# Tuning a minibinder against a NadR/Ttd14 AAA domain

The target was a NadR/Ttd14 AAA domain-containing protein from Actinomycetota, possibly represented here by just one domain.

Target sequence: MSVPKTPAAPVQVISLIGGECSGKSTLATELAATLDGVFVVEQLRLFVDEHGRTPAEQEQAGIFKAQVAAEALAEQTARSAGKSWVIGDPAALMTAIYSIAYFDDRSLLDEAVEHQFRYALTIWCDIDLPWQADGDQRDGPHERERVHRVIADVVASEHLDVLKVQGSVNERVDQVVAALGSASRS

Starting binder, 68 residues: QRHDVFDEFYLERLKIILEQVMEVGPDDEELEELKEVVKELVADFDDDDAEDIESFFEKAVRERRERR

Here is the predicted structure of the unmutated complex.
Amino acid sequence: MSVPKTPAAPVQVISLIGGECSGKSTLATELAATLDGVFVVEQLRLFVDEHGRTPAEQEQAGIFKAQVAAEALAEQTARSAGKSWVIGDPAALMTAIYSIAYFDDRSLLDEAVEHQFRYALTIWCDIDLPWQADGDQRDGPHERERVHRVIADVVASEHLDVLKVQGSVNERVDQVVAALGSASRS
Amino acid sequence: QRHDVFDEFYLERLKIILEQVMEVGPDDEELEELKEVVKELVADFDDDDAEDIESFFEKAVRERRERR
């Protein structure tokens, strides 16, 4: 292990959770631009692009680990580029959430909850905002509602520290920036 | 392959991402930190897969140092 070099500001990870059509990806993109941060590409998206299908139950662990790896390596990229922020869309926790929602499989949950402690901030994009979802989401209302319910249940039962954001993208960015300013002490 | 498909996906992604990190041009101290991160990321793999990734990383480090 090398000796820490000249003190640079520590790199911090902001992650997002939220269901389909919650505005999560739009917010993540705007935050990366606003904070001049390193954006972490969603590994589930890369899997789907490469395979032309969603993952099977046994493939979820690999996607979870790929997201964790992408975050860790983005922190190294940020350090080398002199940047302070990494923006993860989504938090690795969302892979565990999907495993519960689609496969009733909780095997990733403990590790994913432990991983939450690595994030400086987790932002929860609510699907019940007045903003209209676009037509690209799955139109199965039970699946969308189930994912939302699983997020809420996990956040509550595991006592996860999350910032719930509402409103337009610009209002949500303002809420995050305000939280980052106050979180420097409490 | 005797192990399941998720390990193959993870190994492939890890190599791609490591190449991307190397393109940023980390210094020697950052490379030592990155080596420890790599060890942590492959800790769940069998010894052959972990060694493959670590050897891949060490080769990339050597090639970058020769270009400095």

The site was a mostly helical surface running from target Gln43 to Ala81, with Phe47 toward one end, an alanine-rich stretch and Leu73 in the middle, and Arg79 and Ser80 at the other end. All structures and effects here were computed, and none came from experiment.

Each mutant was built on and compared with the reference, meaning the best design up to that point. Swaps always refer to the binder, and target residues are labelled as such.

## 1. Arg13Val + Leu41His

Arg13 in helix 1 rested against target Ala66, and Leu41 in helix 2 against target Ala69 and Leu73. The mutant ranked far lower than the starting design. It had no reliable binding pose, so the loss could not be traced to either swap.

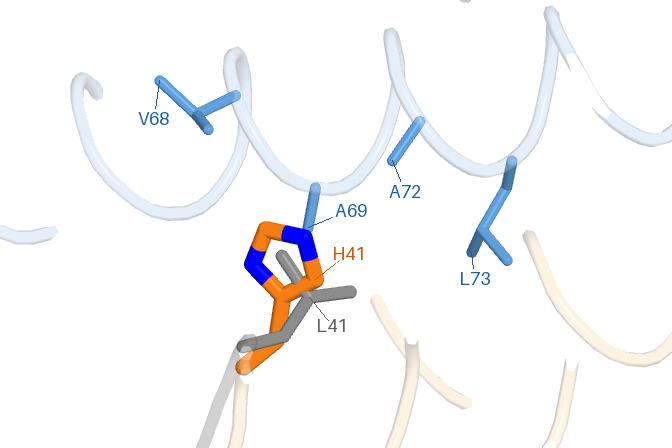
Leu41His near target Val68, Ala69, Ala72 and Leu73, with the old side chain in gray, the new one in orange and target residues in blue. The close-ups each come from a single predicted structure, whose polar contacts are dashed; the text goes by what most predictions agree on, which may be fewer bonds.

## 2. Val24Ile + Glu32Ala + Glu33Asn

Val24 in helix 1 grazed target Thr77 and Ser80. In helix 2, Glu32 had no consistent partner, while Glu33 formed a salt bridge with target Arg79. Predicted affinity was much lower, and the binder's placement became uncertain. Extra bulk at position 24 or the removal of a charge pair could have contributed.

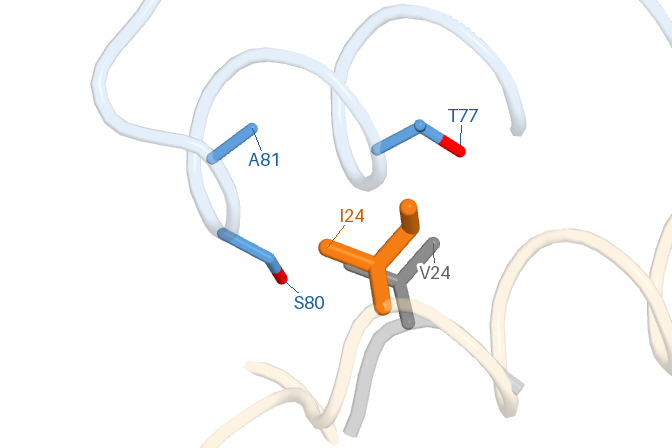
Val24Ile beside target Thr77, Ser80 and Ala81.

## 3. Phe6Leu + Leu14Ala + Glu29Ser

Phe6 in helix 1 lay across target Glu59, Ala61 and Gly62. Leu14 brushed target Ala69 and Leu73, and Glu29 in helix 2 just reached target Lys5. This mutant underperformed badly in silico, with no dependable model of the complex. Shrinking two hydrophobic side chains may have left helix 1 too little surface to bury.

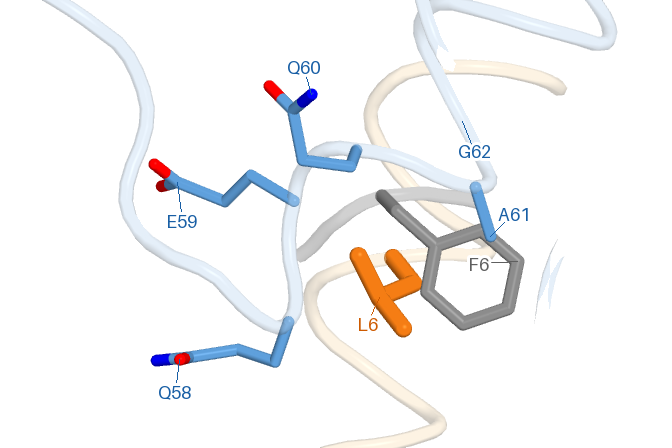
Phe6Leu by target Glu59, Ala61 and Gly62.

## 4. Phe9Val + Tyr10Glu + Leu41Trp

Phe9 sat against target Phe47, Ile63 and Ala66, its neighbor Tyr10 against target Lys65, Ala66 and Ala69, and Leu41 against target Ala69 and Leu73. The swaps were predicted to destabilize the complex severely. No convincing pose emerged, plausibly because helix 1 had lost adjacent aromatic rings, though the bulky Trp41 could also have interfered.

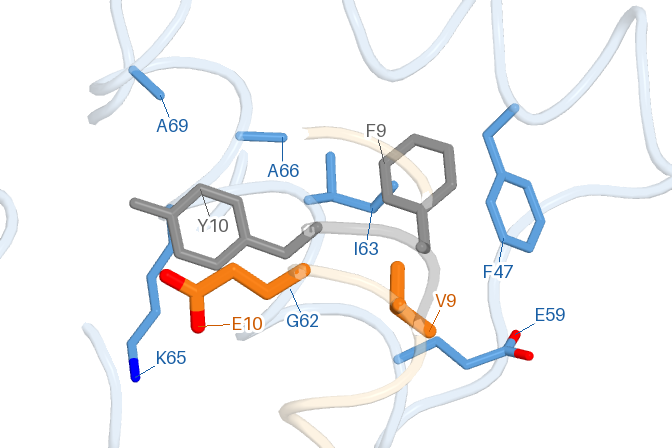
Phe9Val and Tyr10Glu facing target Phe47, Ile63, Lys65, Ala66 and Ala69.

## 5. Ile17Glu + Glu30Gln + Leu41His

Ile17 in helix 1 contacted target Ala70 and Leu73. Glu30 in helix 2 paired with target Lys5 and hydrogen-bonded to target Ser80, while Leu41 covered target Ala69 and Leu73. The mutant ranked far higher and became the reference.

Glu17 kept the old contacts and added a hydrogen bond to target Gln43. Gln30 gave up the salt bridge but held target Ser80 and bonded to the backbone of target Arg79, presumably because an amide can donate a hydrogen bond where a carboxylate cannot. His41 settled against target Val68 and Ala69. Elsewhere, Phe9 reached target Gln43 and Leu46, and Arg13 bonded to target Gln43.

No single swap could be credited. Still, His41 was evidently acceptable here, which shifted suspicion in mutant 1 toward Arg13Val.

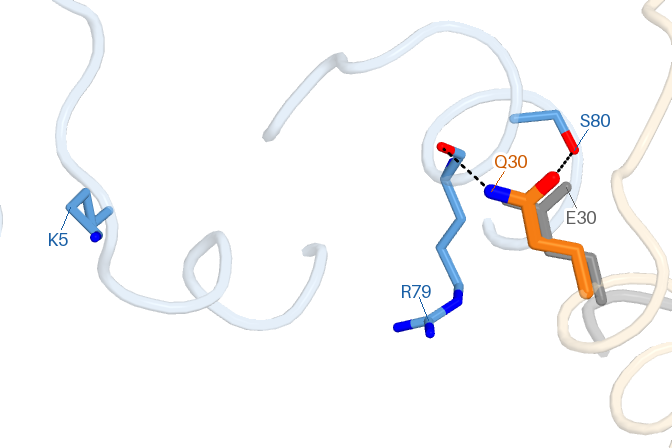
Glu30Gln with target Lys5, Arg79 and Ser80.

## 6. Val5Ala + Glu12Trp + Leu34Phe

In helix 1, Val5 touched target Glu59, and Glu12 sat near the like charge of target Glu50. Leu34 in helix 2 leaned on target Gln76. The mutant was predicted to bind far worse and could not be placed reliably. Any relief of charge repulsion was apparently outweighed, perhaps by crowding from the new rings.

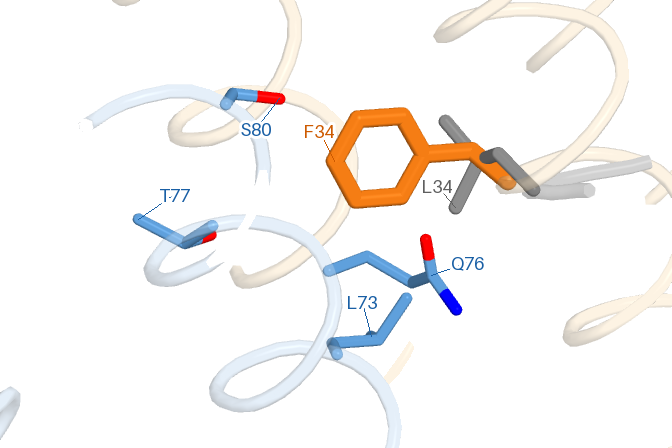
Leu34Phe near target Leu73, Gln76, Thr77 and Ser80.

## 7. Phe6Met + Phe9Trp + Glu33Gln

Phe6 now lay on target Ala61 and Gly62, and Phe9 among target Gln43, Leu46, Phe47, Ile63 and Ala66. Glu33 still paired with target Arg79. The mutant outperformed the reference in silico and replaced it.

Met6 fitted against target Phe47, Glu59, Gly62 and Ile63. Trp9 retained the phenylalanine's partners, added target His51 and hydrogen-bonded to target Glu50. A flexible methionine beside a larger ring with an NH donor probably suited this hydrophobic patch and its polar rim. The gain came even though Gln33 only skimmed target Gln76 and Arg79, and Gln30 lost its backbone bond.

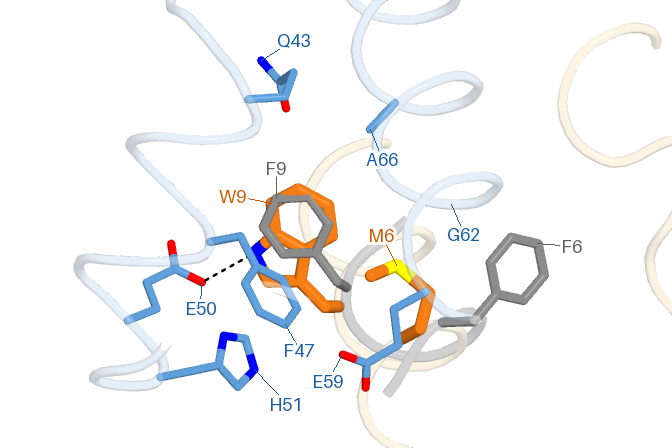
Phe9Trp and Phe6Met among target Gln43, Phe47, Glu50, His51, Glu59, Gly62 and Ala66.

## 8. Leu18Ile + Val24Ala

Late in helix 1, Leu18 made marginal contact with target Leu73, and Val24 rested on target Ser80 and Ala81. Predicted affinity was higher, making this the new reference.

Ile18 remained marginal, while Ala24 lay against target Thr77. Pro26 in the following loop met target Ser80, and Gln30 regained its bond to the target Arg79 backbone, although Glu17 lost its bond to target Gln43. The smaller alanine may have let this end sit closer, but the two swaps were not tested separately.

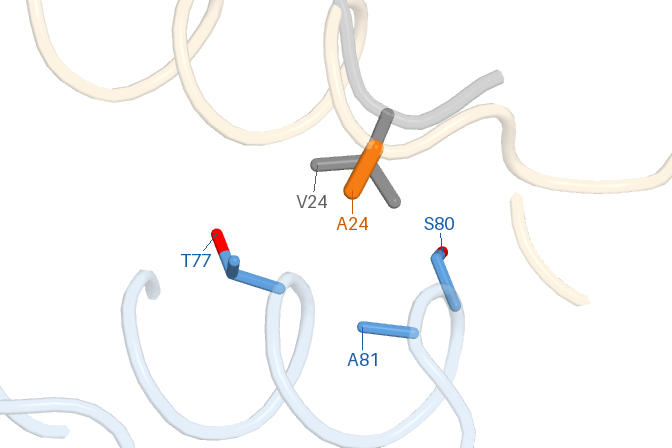
Val24Ala next to target Thr77, Ser80 and Ala81.

## 9. Arg13Lys + Gln20Phe + Leu34Phe

Arg13 now lay along target Leu46, Gln20 in helix 1 grazed target Thr77, and Leu34 contacted target Gln76. The mutant ranked much lower, without a trustworthy pose. Keeping a positive charge at position 13 did not protect this combination, and Phe34, shared with mutant 6, was another suspect.

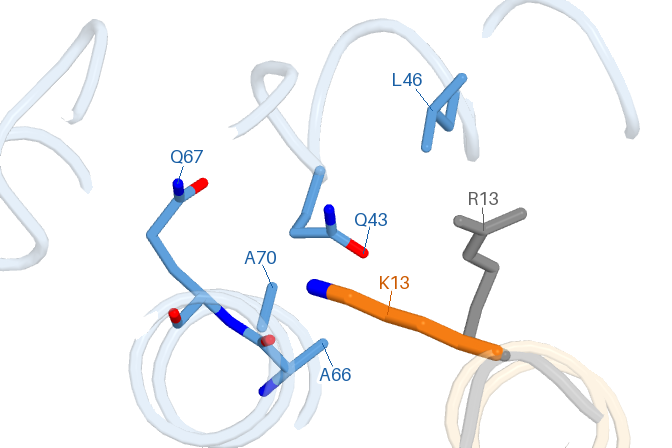
Arg13Lys overlaid on the earlier design's pose, near target Gln43, Leu46, Ala66, Gln67 and Ala70.

## 10. Arg13Tyr + Pro26Met

Arg13 contacted target Leu46, and Pro26 in the loop touched target Ser80. Together, the swaps were predicted to destabilize the complex greatly, and the binding mode was left unresolved. Tyrosine may have been a poor substitute for arginine's long, flexible chain, or the loop may have needed proline's rigidity.

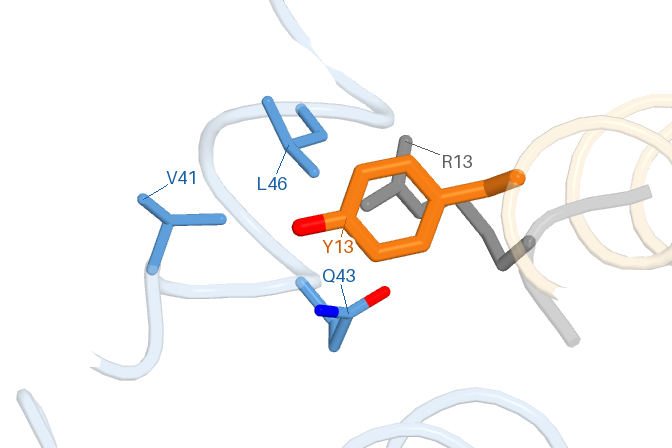
Arg13Tyr by target Val41, Gln43 and Leu46.

## 11. Leu14Val + Asp48Ile

Leu14 rested on target Leu73, whereas Asp48 in helix 3 had no lasting target contact. Predicted affinity was essentially unchanged, and the reference stayed. Val14 only brushed target Leu73 and Ile48 found no partner, suggesting that full contact from position 14 was dispensable.

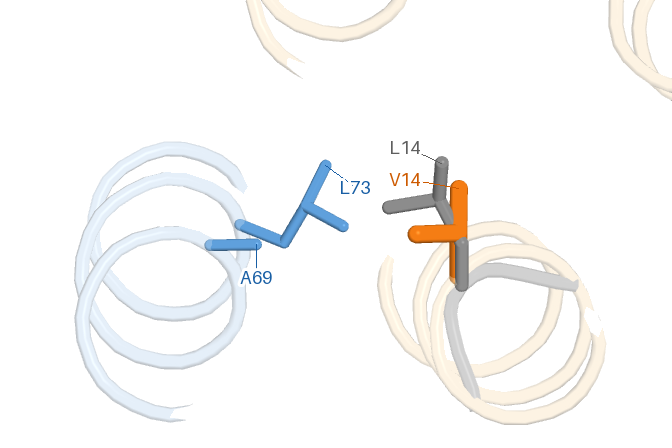
Leu14Val opposite target Ala69 and Leu73.

## 12. Leu14Val + Lys15Gly + Gln20Lys

In helix 1, Leu14 met target Leu73, Lys15 had no regular partner, and Gln20 lightly touched target Thr77. This mutant was predicted to bind worse.

Val14 and Lys20 made only glancing contacts, and Gly15 made no steady one. Met6, Trp9 and Ala24 lost touch with target Ile63, Leu46 and Thr77, respectively, and Glu12 came close to target Glu50. Since Val14 had been tolerated in mutant 11, the other swaps were likelier causes, especially glycine, which tends to loosen helices.

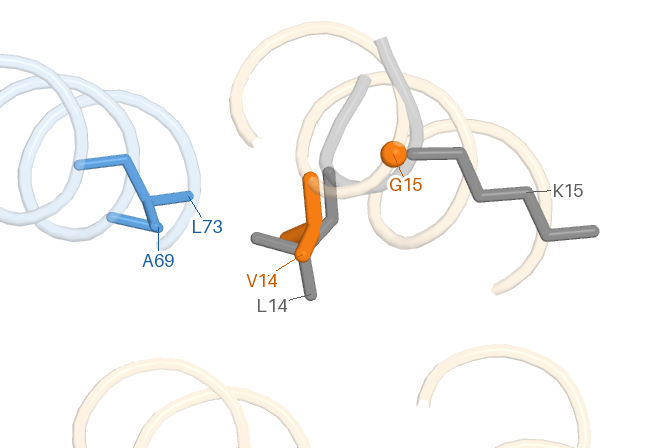
Leu14Val and Lys15Gly, shown with target Ala69 and Leu73.

## 13. Arg13Tyr + Ala24Leu + Gln30Lys

Arg13 touched target Leu46, Ala24 touched target Thr77, and Gln30 hydrogen-bonded to target Ser80 and the target Arg79 backbone. The mutant underperformed by a wide margin in silico, with no well-defined pose. Besides repeating Tyr13, it added bulk at position 24 and put a positive charge near target Arg79, any of which could have hurt.

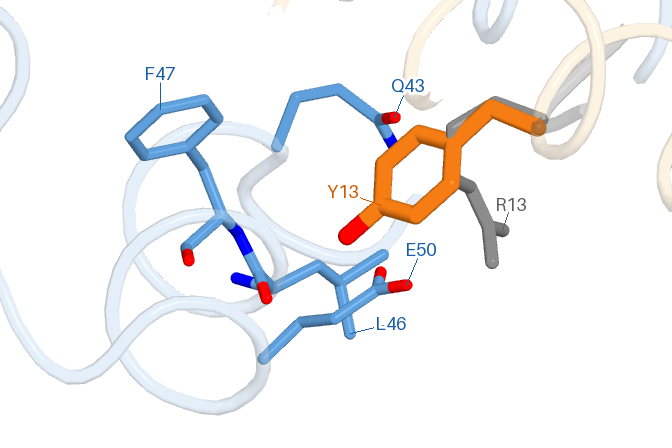
Arg13Tyr laid onto the earlier design's pose, beside target Gln43, Leu46, Phe47 and Glu50.

## 14. Glu17Trp + Pro26His + Leu34Tyr

Glu17 lay against target Ala70 and Leu73, Pro26 against target Ser80, and Leu34 against target Gln76. Predicted affinity was far lower, and no credible arrangement was found. All three swaps introduced aromatic rings along the same target helix, where there may have been too little room.

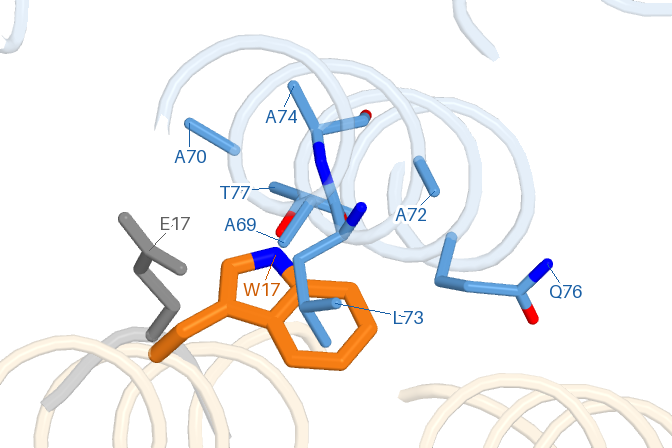
Glu17Trp superimposed on the earlier design's pose, facing target Ala69, Ala70, Leu73 and their neighbors.

## 15. Arg13Val + Asp49Pro

Arg13 contacted target Leu46, while Asp49 in helix 3 had no stable target partner. The mutant ranked lower. Val13 lost target Leu46 and just grazed target Gln43, and Pro49 stayed out of the interface. Valine's shorter reach was a likely cause, although proline might also have disturbed helix 3.

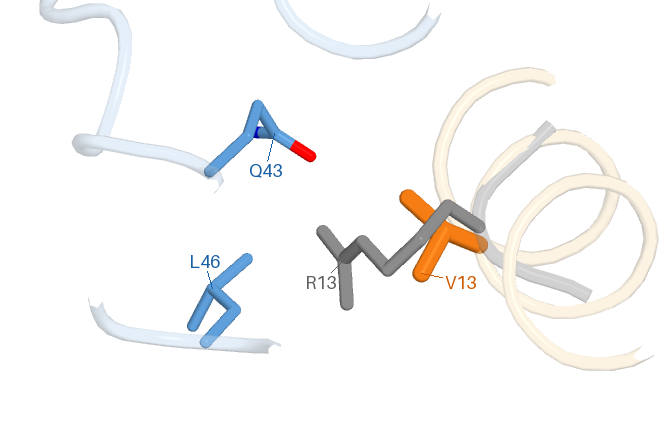
Arg13Val near target Gln43 and Leu46.

## 16. Met6Gln + Leu14Phe + Glu17Thr

Met6 nestled against target Phe47, Glu59, Gly62 and Ile63. Leu14 touched target Leu73, and Glu17 touched target Ala70 and Leu73. The mutant was predicted to bind much worse.

Gln6 hydrogen-bonded to the backbone of target Glu59 but lost target Phe47 and Ile63. Phe14 added target Ala69, while Thr17 no longer reached target Ala70. The new contacts apparently could not make up for the lost nonpolar packing.

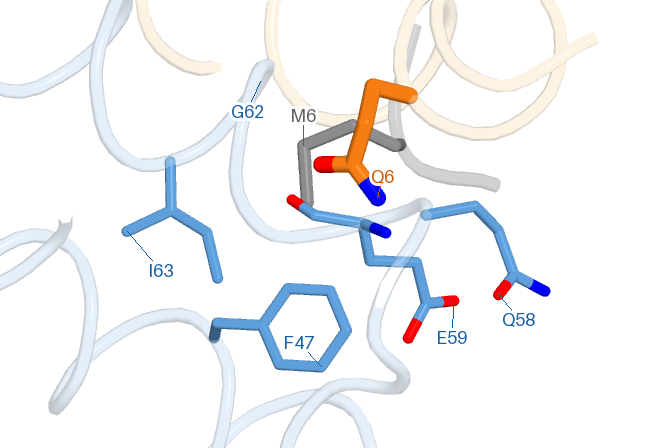
Met6Gln among target Phe47, Gln58, Glu59, Gly62 and Ile63.

## 17. Val5Ile + Arg13Leu

Val5 rested against target His51, and Arg13 against target Leu46. This pair ranked far lower, and its pose was uncertain. The contacts offered no explanation, but with Val5Ile so conservative, the loss of arginine was the stronger suspect.

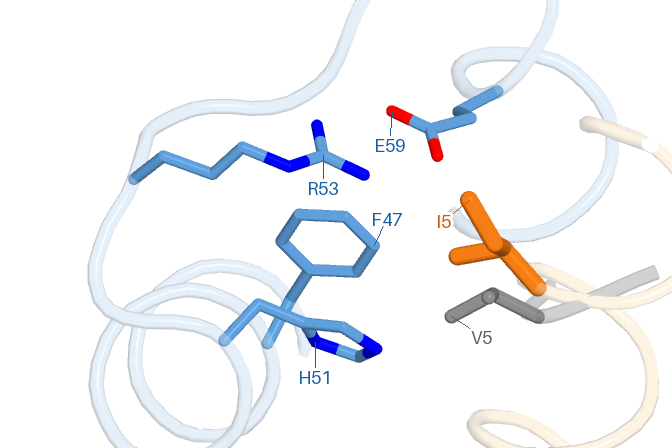
Val5Ile beside target Phe47, His51, Arg53 and Glu59.

## The final design and what the target wants

The best design was mutant 8, carrying Phe6Met + Phe9Trp + Ile17Glu + Leu18Ile + Val24Ala + Glu30Gln + Glu33Gln + Leu41His. It ranked far higher than the starting binder, and its interface was modelled with confidence.

Final sequence: QRHDVMDEWYLERLKIEIEQVMEAGPDDEQLEQLKEVVKEHVADFDDDDAEDIESFFEKAVRERRERR

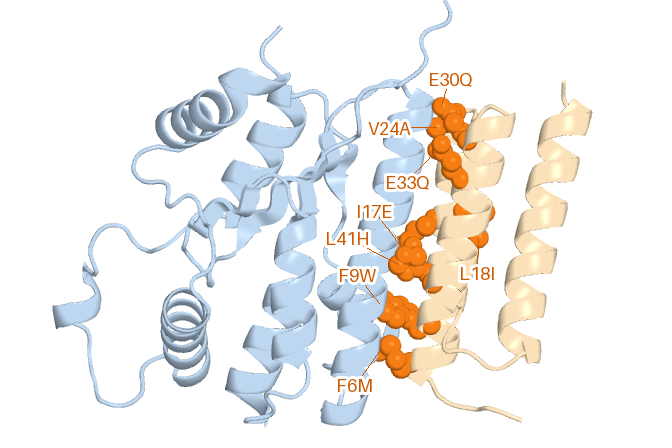
The whole final complex, with the target in pale blue, the binder in pale orange and side chains that differ from the start as orange spheres.

Because swaps always came in groups, the preferences at individual positions remained inferences. At the start of helix 1, the predictions favored flexible, nonpolar Met6 against target Phe47 and Ile63, with Trp9 covering the same patch and bonding to target Glu50. Tyr10 lay over target Lys65, Ala66 and Ala69. They also favored keeping Arg13 beside target Leu46, since every mutant that replaced it ranked lower.

Along the target helix from Ala69 to Ser80, the predictions favored modest side chains: His41 at target Ala69, Glu17 and Val21 at target Leu73, Leu34 and Val37 at target Gln76, and small Ala24 at target Thr77. Pro26 and the neutral amide of Gln30 held the far end at target Ser80, and Asp44 formed a salt bridge with target Lys65. The starting salt bridges from positions 30 and 33 appeared expendable.

The predictions disfavored combinations that shrank Phe9 and Tyr10, made position 6 polar, enlarged position 24, replaced Pro26, put aromatic rings at position 17 or 34, or introduced glycine or proline into a helix.